The surface this binder covers is a largely hydrophobic patch, dotted with charged and polar side chains, on the helices and C-terminal tail of an HTH TetR-type domain-containing protein. The binder is a 63-residue miniprotein that meets it with an N-terminal loop and two helices.

Target: MRNLETSSKKLHIIRTSIRLFTTYGFHTAGVDLIAKESEVQKATLYNYFRSKEGLIEMCIAFQKSLLKEEVLAIIYSSHYRTAIDKLKEIVVLHVNSNSLYHLLLKAFFEIKVAYPQAYRMAVEYRKWLLHEIFDLIFSLEIHALKPDAEMVLNLMDGLMFEFLGTNSLEHRDVAVEYFFKPICLT

Starting binder: FFSKEATEVIKLLAEIAARQYEIIGQGREPTEDDRKFFKENREKARKLLEEIVKEYEEEEKRR

The predicted pose of the binder on its target:
């Protein structure tokens, strides 16, 4: 069997790095801090990831993979019966205080110049997500245009920012329910 | 997809988010102009949302 226990140490470093990059930003959280918080020597970290850039790329790939799996699970779920319910759940998935999306959003705004490959991975996720959102909207409205899907993405980002600091899932849920009511739709 | 009124609220929320991420990306503290921008745009978004909610509640009372 391919080793599913890919070093628990490697995964621990990835998870710790995601937390630190999300908390402090990609530029402020250095390799020394990450090694200390991961309880590993700096040499061990470099053996796994080669560089800070390699670590950042791995963190973004990890979050992107988990997010895509969750989005696809919503889209193909028999539990969410309508495209509106699926759209709501996609927004709910991304707007969370412990969101897998938080790191990618920071990457999109922070690292374009310093870590361009990692930046492109975050951009690729947003493009992929935009396409999936468009397909859902199109199933509801045959005249849907790309800007319609972009507006859902904008709602997602705006809500993330407004509700992130409160950790109030109730306020997030009320806002999501409200924006998908008929009075807010065409 | 979204109504005209909802679109305007969403655009305001997105502009607030973009300004906040710009500040973070520049590694700086918010200026007084930044704080004014946030206060004014959050207040505007809140007022528009309240108008939408009020219209919705009036429709519910009629039905």
């Amino acid at each position: 069997m391919r080793n599913l226990e890919t070093s628990s140490k490697k995964l621990h470093i990835i998870r710790t790095s995601i937390r630190l990059f999300t908390t402090y930003g990609f530029h402020t959280a250095g390799v020394d801090l990450i090694a200390k918080e991961s309880e590993v020597q700096k040499a061990t970290l470099y053996n796994y990831f080669r560089s800070k850039e390699g670590l950042i790329e791995m963190c973004i790939a990890f979050q992107k993979s988990l997010l895509k799996e969750e989005v696809l699970a919503i889209i193909y779920s028999s539990h969410y019966r309508t495209a509106i319910d699926k759209l709501k759940e996609i927004v709910v998935l991304h707007v969370n205080s412990n969101s897998l999306y938080h790191l990618l959003l920071k990457a999109f705004f922070e690292i374009k110049v310093a870590y361009p490959q990692a930046y492109r991975m975050a951009v690729e996720y947003r493009k992929w997500l935009l396409h999936e959102i468009f397909d859902l909207i199109f199933s509801l409205e045959i005249h849907a245009l790309k800007p319609d899907a972009e507006m859902v993405l904008n709602l997602m980002d705006g809500l993330m920012f407004e509700f992130l600091g409160t950790n109030s899932l109730e306020h997030r849920d009320v806002a999501v329910e409200y924006f998908f009511k008929p009075i807010c739709l065409t | 997809f979204f109504s005209k009124e909802a679109t305007e609220v969403i655009k305001l929320l997105a502009e607030i988010a973009a300004r906040q991420y710009e500040i973070i990306g520049q590694g700086r503290e918010p200026t007084e102009d930044d704080r004014k921008f946030f206060k004014e745009n959050r207040e505007k978004a809140r007022k528009l949302l309240e108008e939408i909610v009020k219209e919705y509640e009036e429709e519910e009372k009629r039905r």

All structures and outcomes here are computed, and none is measured. Each mutant is compared with the baseline, the best design up to that point. Residues numbered above 63 always belong to the target, and the rest to the binder.

The first mutant is F2H. In the binder's loop, F2 nestles among the target's M151, V152, F179, F180 and L185. The mutant underperforms badly in silico, with no reliable placement on the target. Histidine's more polar ring probably suits these oily neighbors poorly.

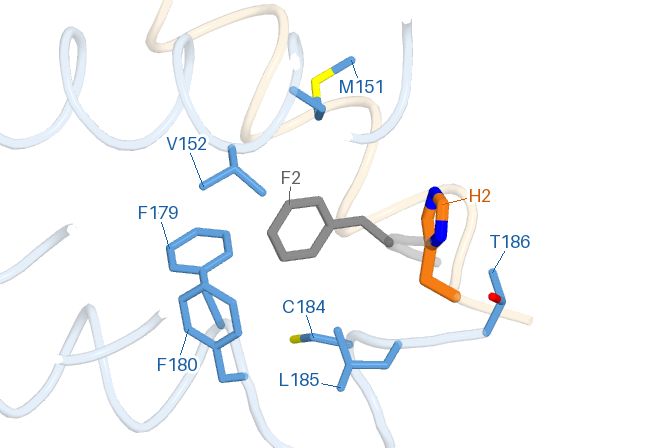
F2H overlaid on the baseline near M151, V152, F179 and F180, with the old side chain gray, the new one orange and target residues blue. Each close-up shows one of several predicted models, with close polar atoms joined by dashes; the text follows the consensus of the predictions, so the two can differ.

Next come Y21L and R46E. Y21, on the first helix, rests against F109 and F161, while R46, on the second, has no consistent partner. The pair is predicted to bind better and becomes the baseline. L21 keeps the same aromatic neighbors and E46 only grazes H171, so the contacts offer little explanation.

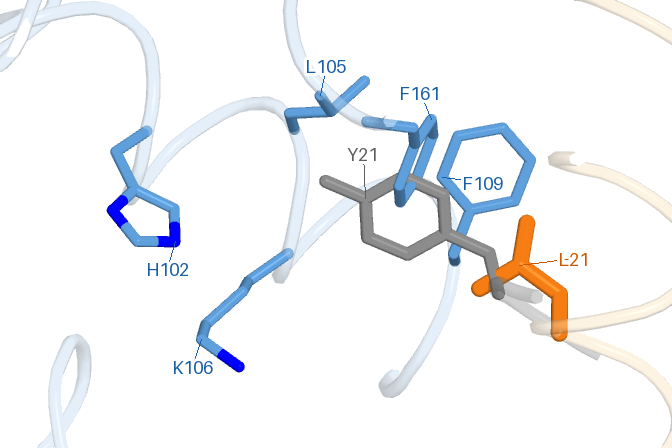
Y21L beside the target's L105, K106, F109 and F161.

V9I, I10Q and E55I arrive together. V9 touches F179, I10 lies among M151, N154, L155 and F179, and E55 meets I183. The mutant falls far behind in the prediction and has no dependable binding mode. A polar glutamine in I10's mostly hydrophobic site is a plausible cause, though untested alone.

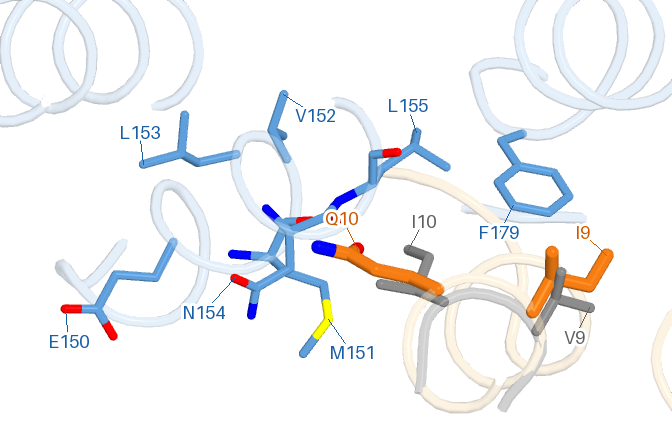
I10Q and V9I overlaid on the baseline near M151, N154, L155 and F179.

Another mutant combines F1V, I10V and E55V. Besides the I10 and E55 contacts just described, it concerns F1, which lies against I137, L140, F180 and L185 and forms backbone hydrogen bonds with D148 and T186. It is predicted to destabilize the complex severely, and its position becomes uncertain. Valine may be too small to fill the spaces at positions 1 and 10.

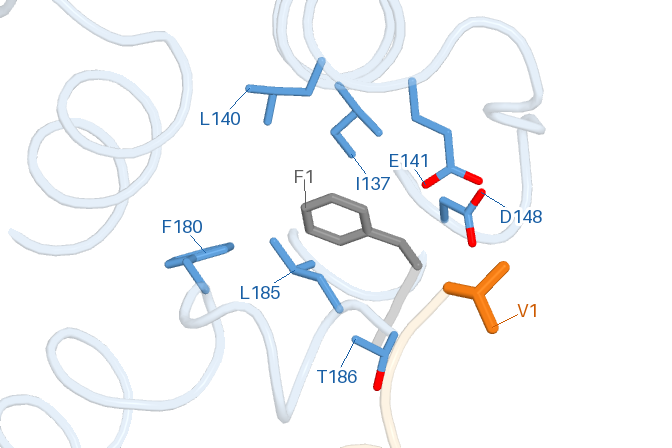
F1V near the target's I137, L140, F180 and L185.

L49F changes a second-helix leucine that contacts H171, V174 and F179. The prediction is about level, so the baseline stays. F49 keeps V174 and F179 and exchanges H171 for Y178, apparently an even trade.

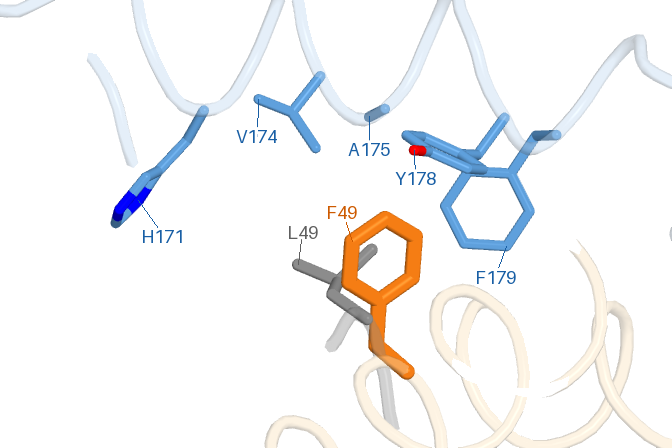
L49F among the target's H171, V174, Y178 and F179.

A18Y replaces a first-helix alanine that makes no lasting contact with the target. It is predicted to strengthen binding greatly and is carried forward. Y18 reaches F109 and hydrogen bonds to N154 and D157. Tyrosine likely fits because this spot offers an aromatic partner for its ring and polar partners for its hydroxyl.

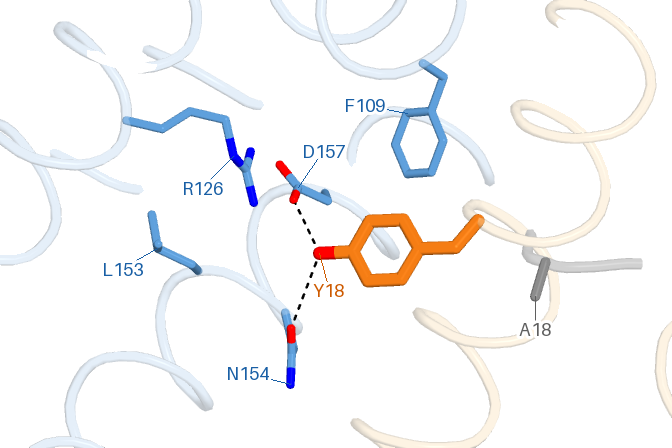
A18Y with the target's F109, R126, N154 and D157.

Then come F2Y, A14T and Q20K. F2 occupies its hydrophobic cluster, A14 sits against N154, and Q20 touches F161. This mutant is predicted to bind far worse, with no trustworthy docking. Burying a hydroxyl at position 2 could be costly, echoing F2H, but the other changes may contribute.

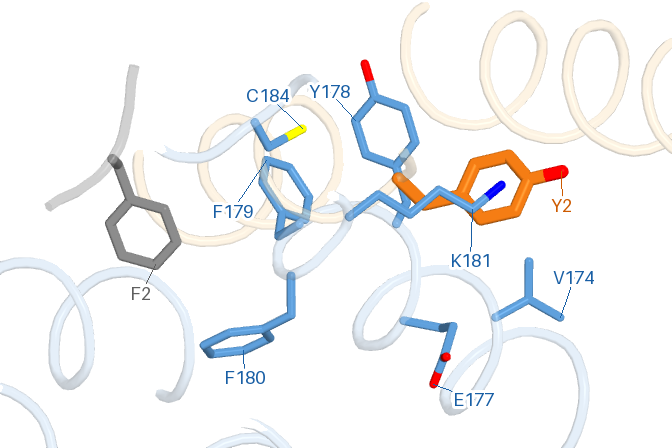
F2Y overlaid on the baseline near Y178, F179, F180 and C184.

L13I alters a first-helix leucine lying over G158 and L159. It comes out behind in the prediction and is dropped. I13 touches the same residues, while L21 loses K106 and other contacts shuffle. No clear cause emerges.

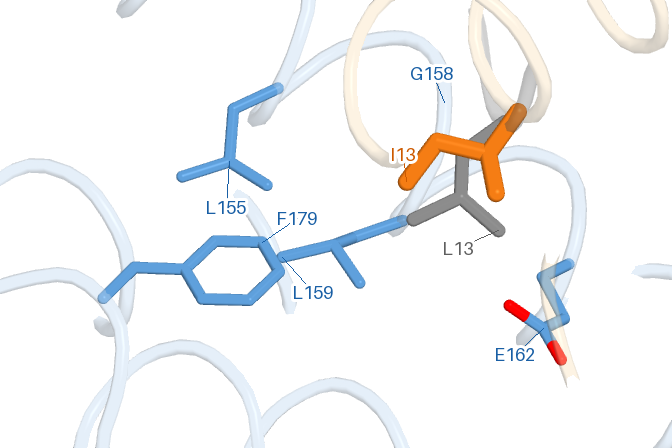
L13I near the target's G158, L159 and E162.

The next set is I16M, V53I and Y56N. I16 has no regular partner, while on the second helix V53 touches H171 and Y56 touches V174. The mutant outperforms the baseline in silico and replaces it. I53 now meets Y178, N56 hydrogen bonds to Y178 and touches I183, and M16 brushes E162. Y18 also gains a hydrogen bond to R126. The second helix may be better seated, though no single change can take the credit.

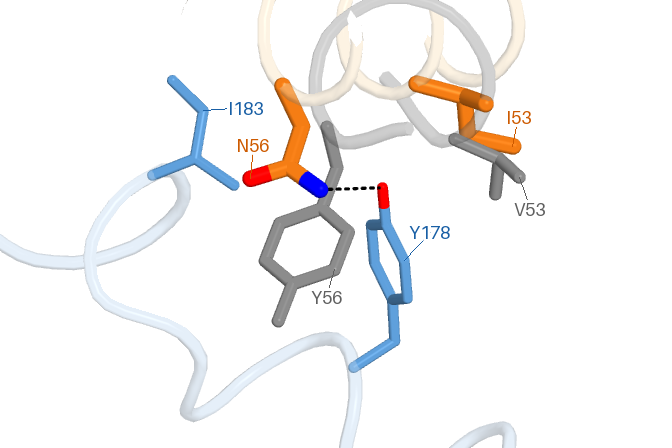
Y56N and V53I by Y178 and I183, with the earlier binder overlaid on the new pose.

T7I, Y18M and L21Y follow. T7 touches M151, Y18 lies on F109 and bonds to R126, N154 and D157, and L21 now contacts L105, K106, F109 and F161. Together the changes are predicted to weaken binding sharply. I7 retains M151, but M18 and Y21 keep only F109. Losing Y18's hydrogen bonds probably matters, given what A18Y achieves alone.

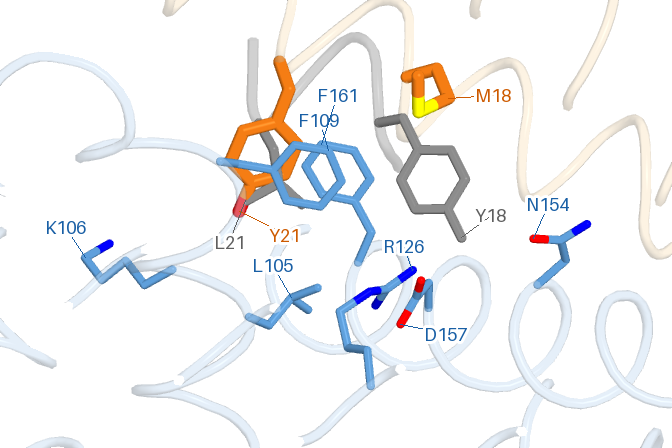
L21Y and Y18M near the target's F109, R126, N154, D157 and F161.

L13A is paired with L49H. At this stage L13 covers G158 and E162, and L49 just skims F179. The mutant underperforms by a wide margin in silico and finds no convincing position. Both changes give up a leucine's hydrophobic bulk, which may leave the interface poorly filled.

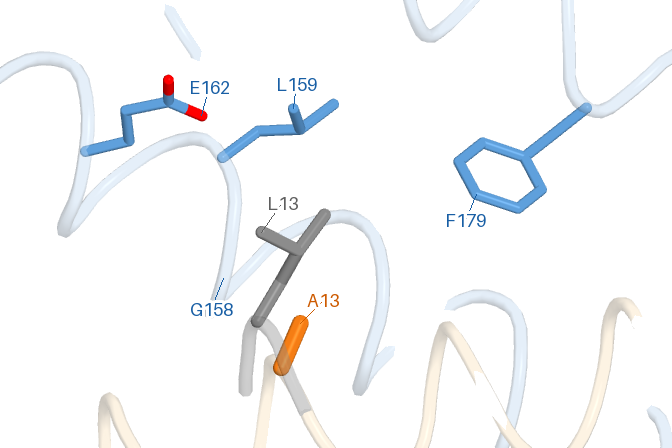
L13A near the target's G158, L159, E162 and F179.

A17Q, Q20K and I52M make up the next mutant. A17 and Q20 both touch F161, and I52 touches I183. It is predicted to bind worse. Q17 adds L105 and a hydrogen bond to D157's backbone, K20 stays on F161, and M52 moves to Y178. L21, however, loses K106 and F161, so the larger residue at 17 may displace useful packing.

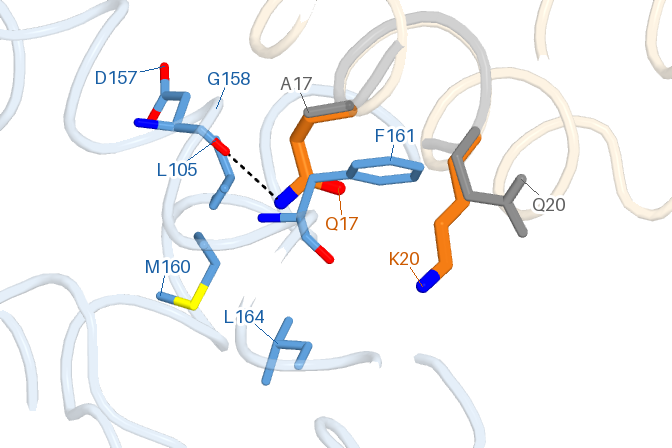
A17Q and Q20K near the target's L105, D157 and F161.

L13I and L49F return alongside I24E. L13 sits on G158 and E162, while I24 and L49 make only glancing contact with K106 and F179, respectively. The combination comes out ahead in the prediction and is kept. E24 forms a salt bridge with K106, I13 adds L159, and F49 lies against Y178 and F179. Since neither returning change helps alone, the charge pair is a likely contributor, although the surrounding sequence has also changed since those tests.

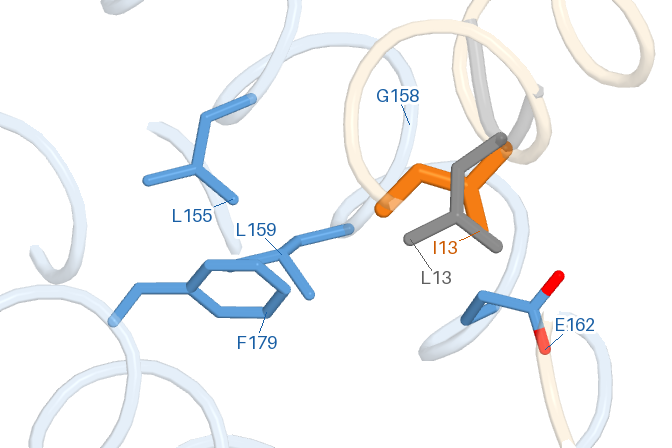
L13I with the target's L155, G158, L159 and E162.

Another mutant carries F2L, A6L and E24Y. F2 sits in its usual cluster, A6 is close against F179 and C184, and E24 pairs with K106. It is predicted to destabilize the complex heavily, leaving its placement in doubt. A lost ring, crowding at position 6 and the removed charge could each be responsible.

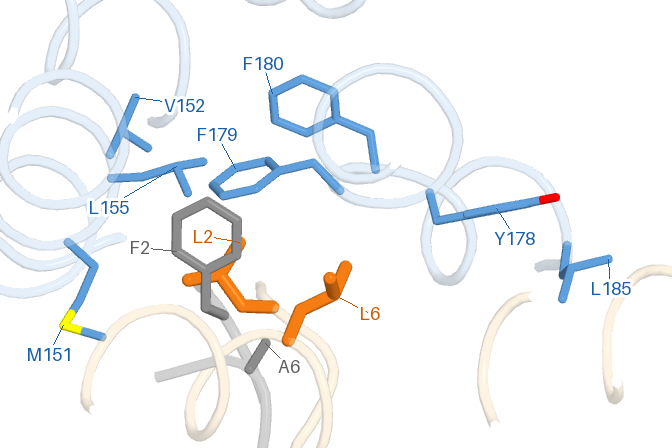
F2L and A6L near the target's M151, V152, F179 and F180.

I53F, E55Y and E59K all fall on the second helix, where I53 touches Y178, E55 touches I183 and E59 grazes I183. This mutant is predicted to weaken binding. F53 shifts to H171 and V174, Y55 meets Y178, and F49 loses Y178 and F179. K59 lands near K181, so repulsion between the lysines may compound the rearrangement.

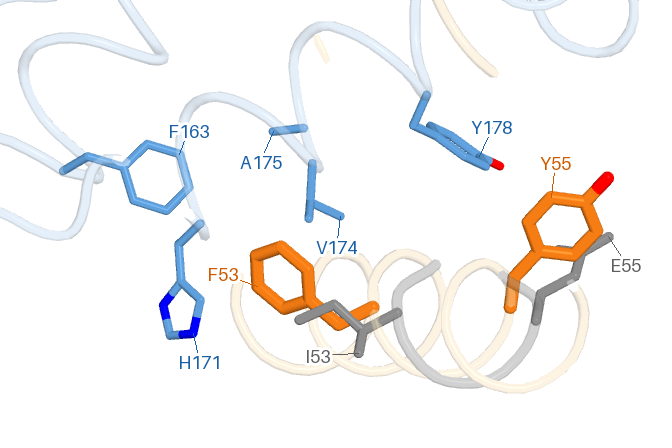
I53F and E55Y near H171, V174 and Y178, with the earlier binder overlaid on the new pose.

The best design is therefore the one that adds L13I, I24E and L49F to the earlier Y21L, R46E, A18Y, I16M, V53I and Y56N. It is predicted to bind far better than the starting binder, with a confidently modeled interface.

Final binder: FFSKEATEVIKLIAEMAYRQLEIEGQGREPTEDDRKFFKENREKAEKLFEEIIKENEEEEKRR

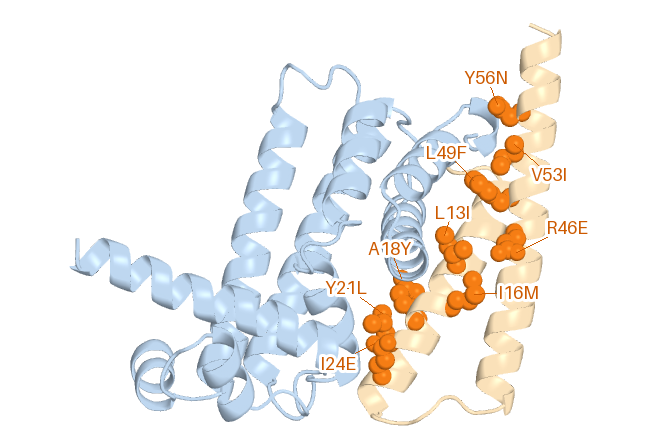
The final complex, with the target pale blue, the binder pale orange and the changed side chains as orange spheres.

For this target, the predictions favor a hydrophobic core, with phenylalanines at binder positions 1 and 2 beside F180 and L185, isoleucine at 10 by M151 and L155, and leucine or isoleucine at 13 over G158. They strongly favor tyrosine at 18, reaching F109, N154 and D157. With less certainty, because these changes come in groups, they favor leucine at 21, an acid at 24 facing K106, and isoleucine at 53 with asparagine at 56 against Y178. Position 49 accepts leucine or phenylalanine.

The clearest thing to avoid is histidine in place of F2. The combined mutants also caution against smaller or more polar core residues, added bulk at 6 and 17, and a positive charge near K181.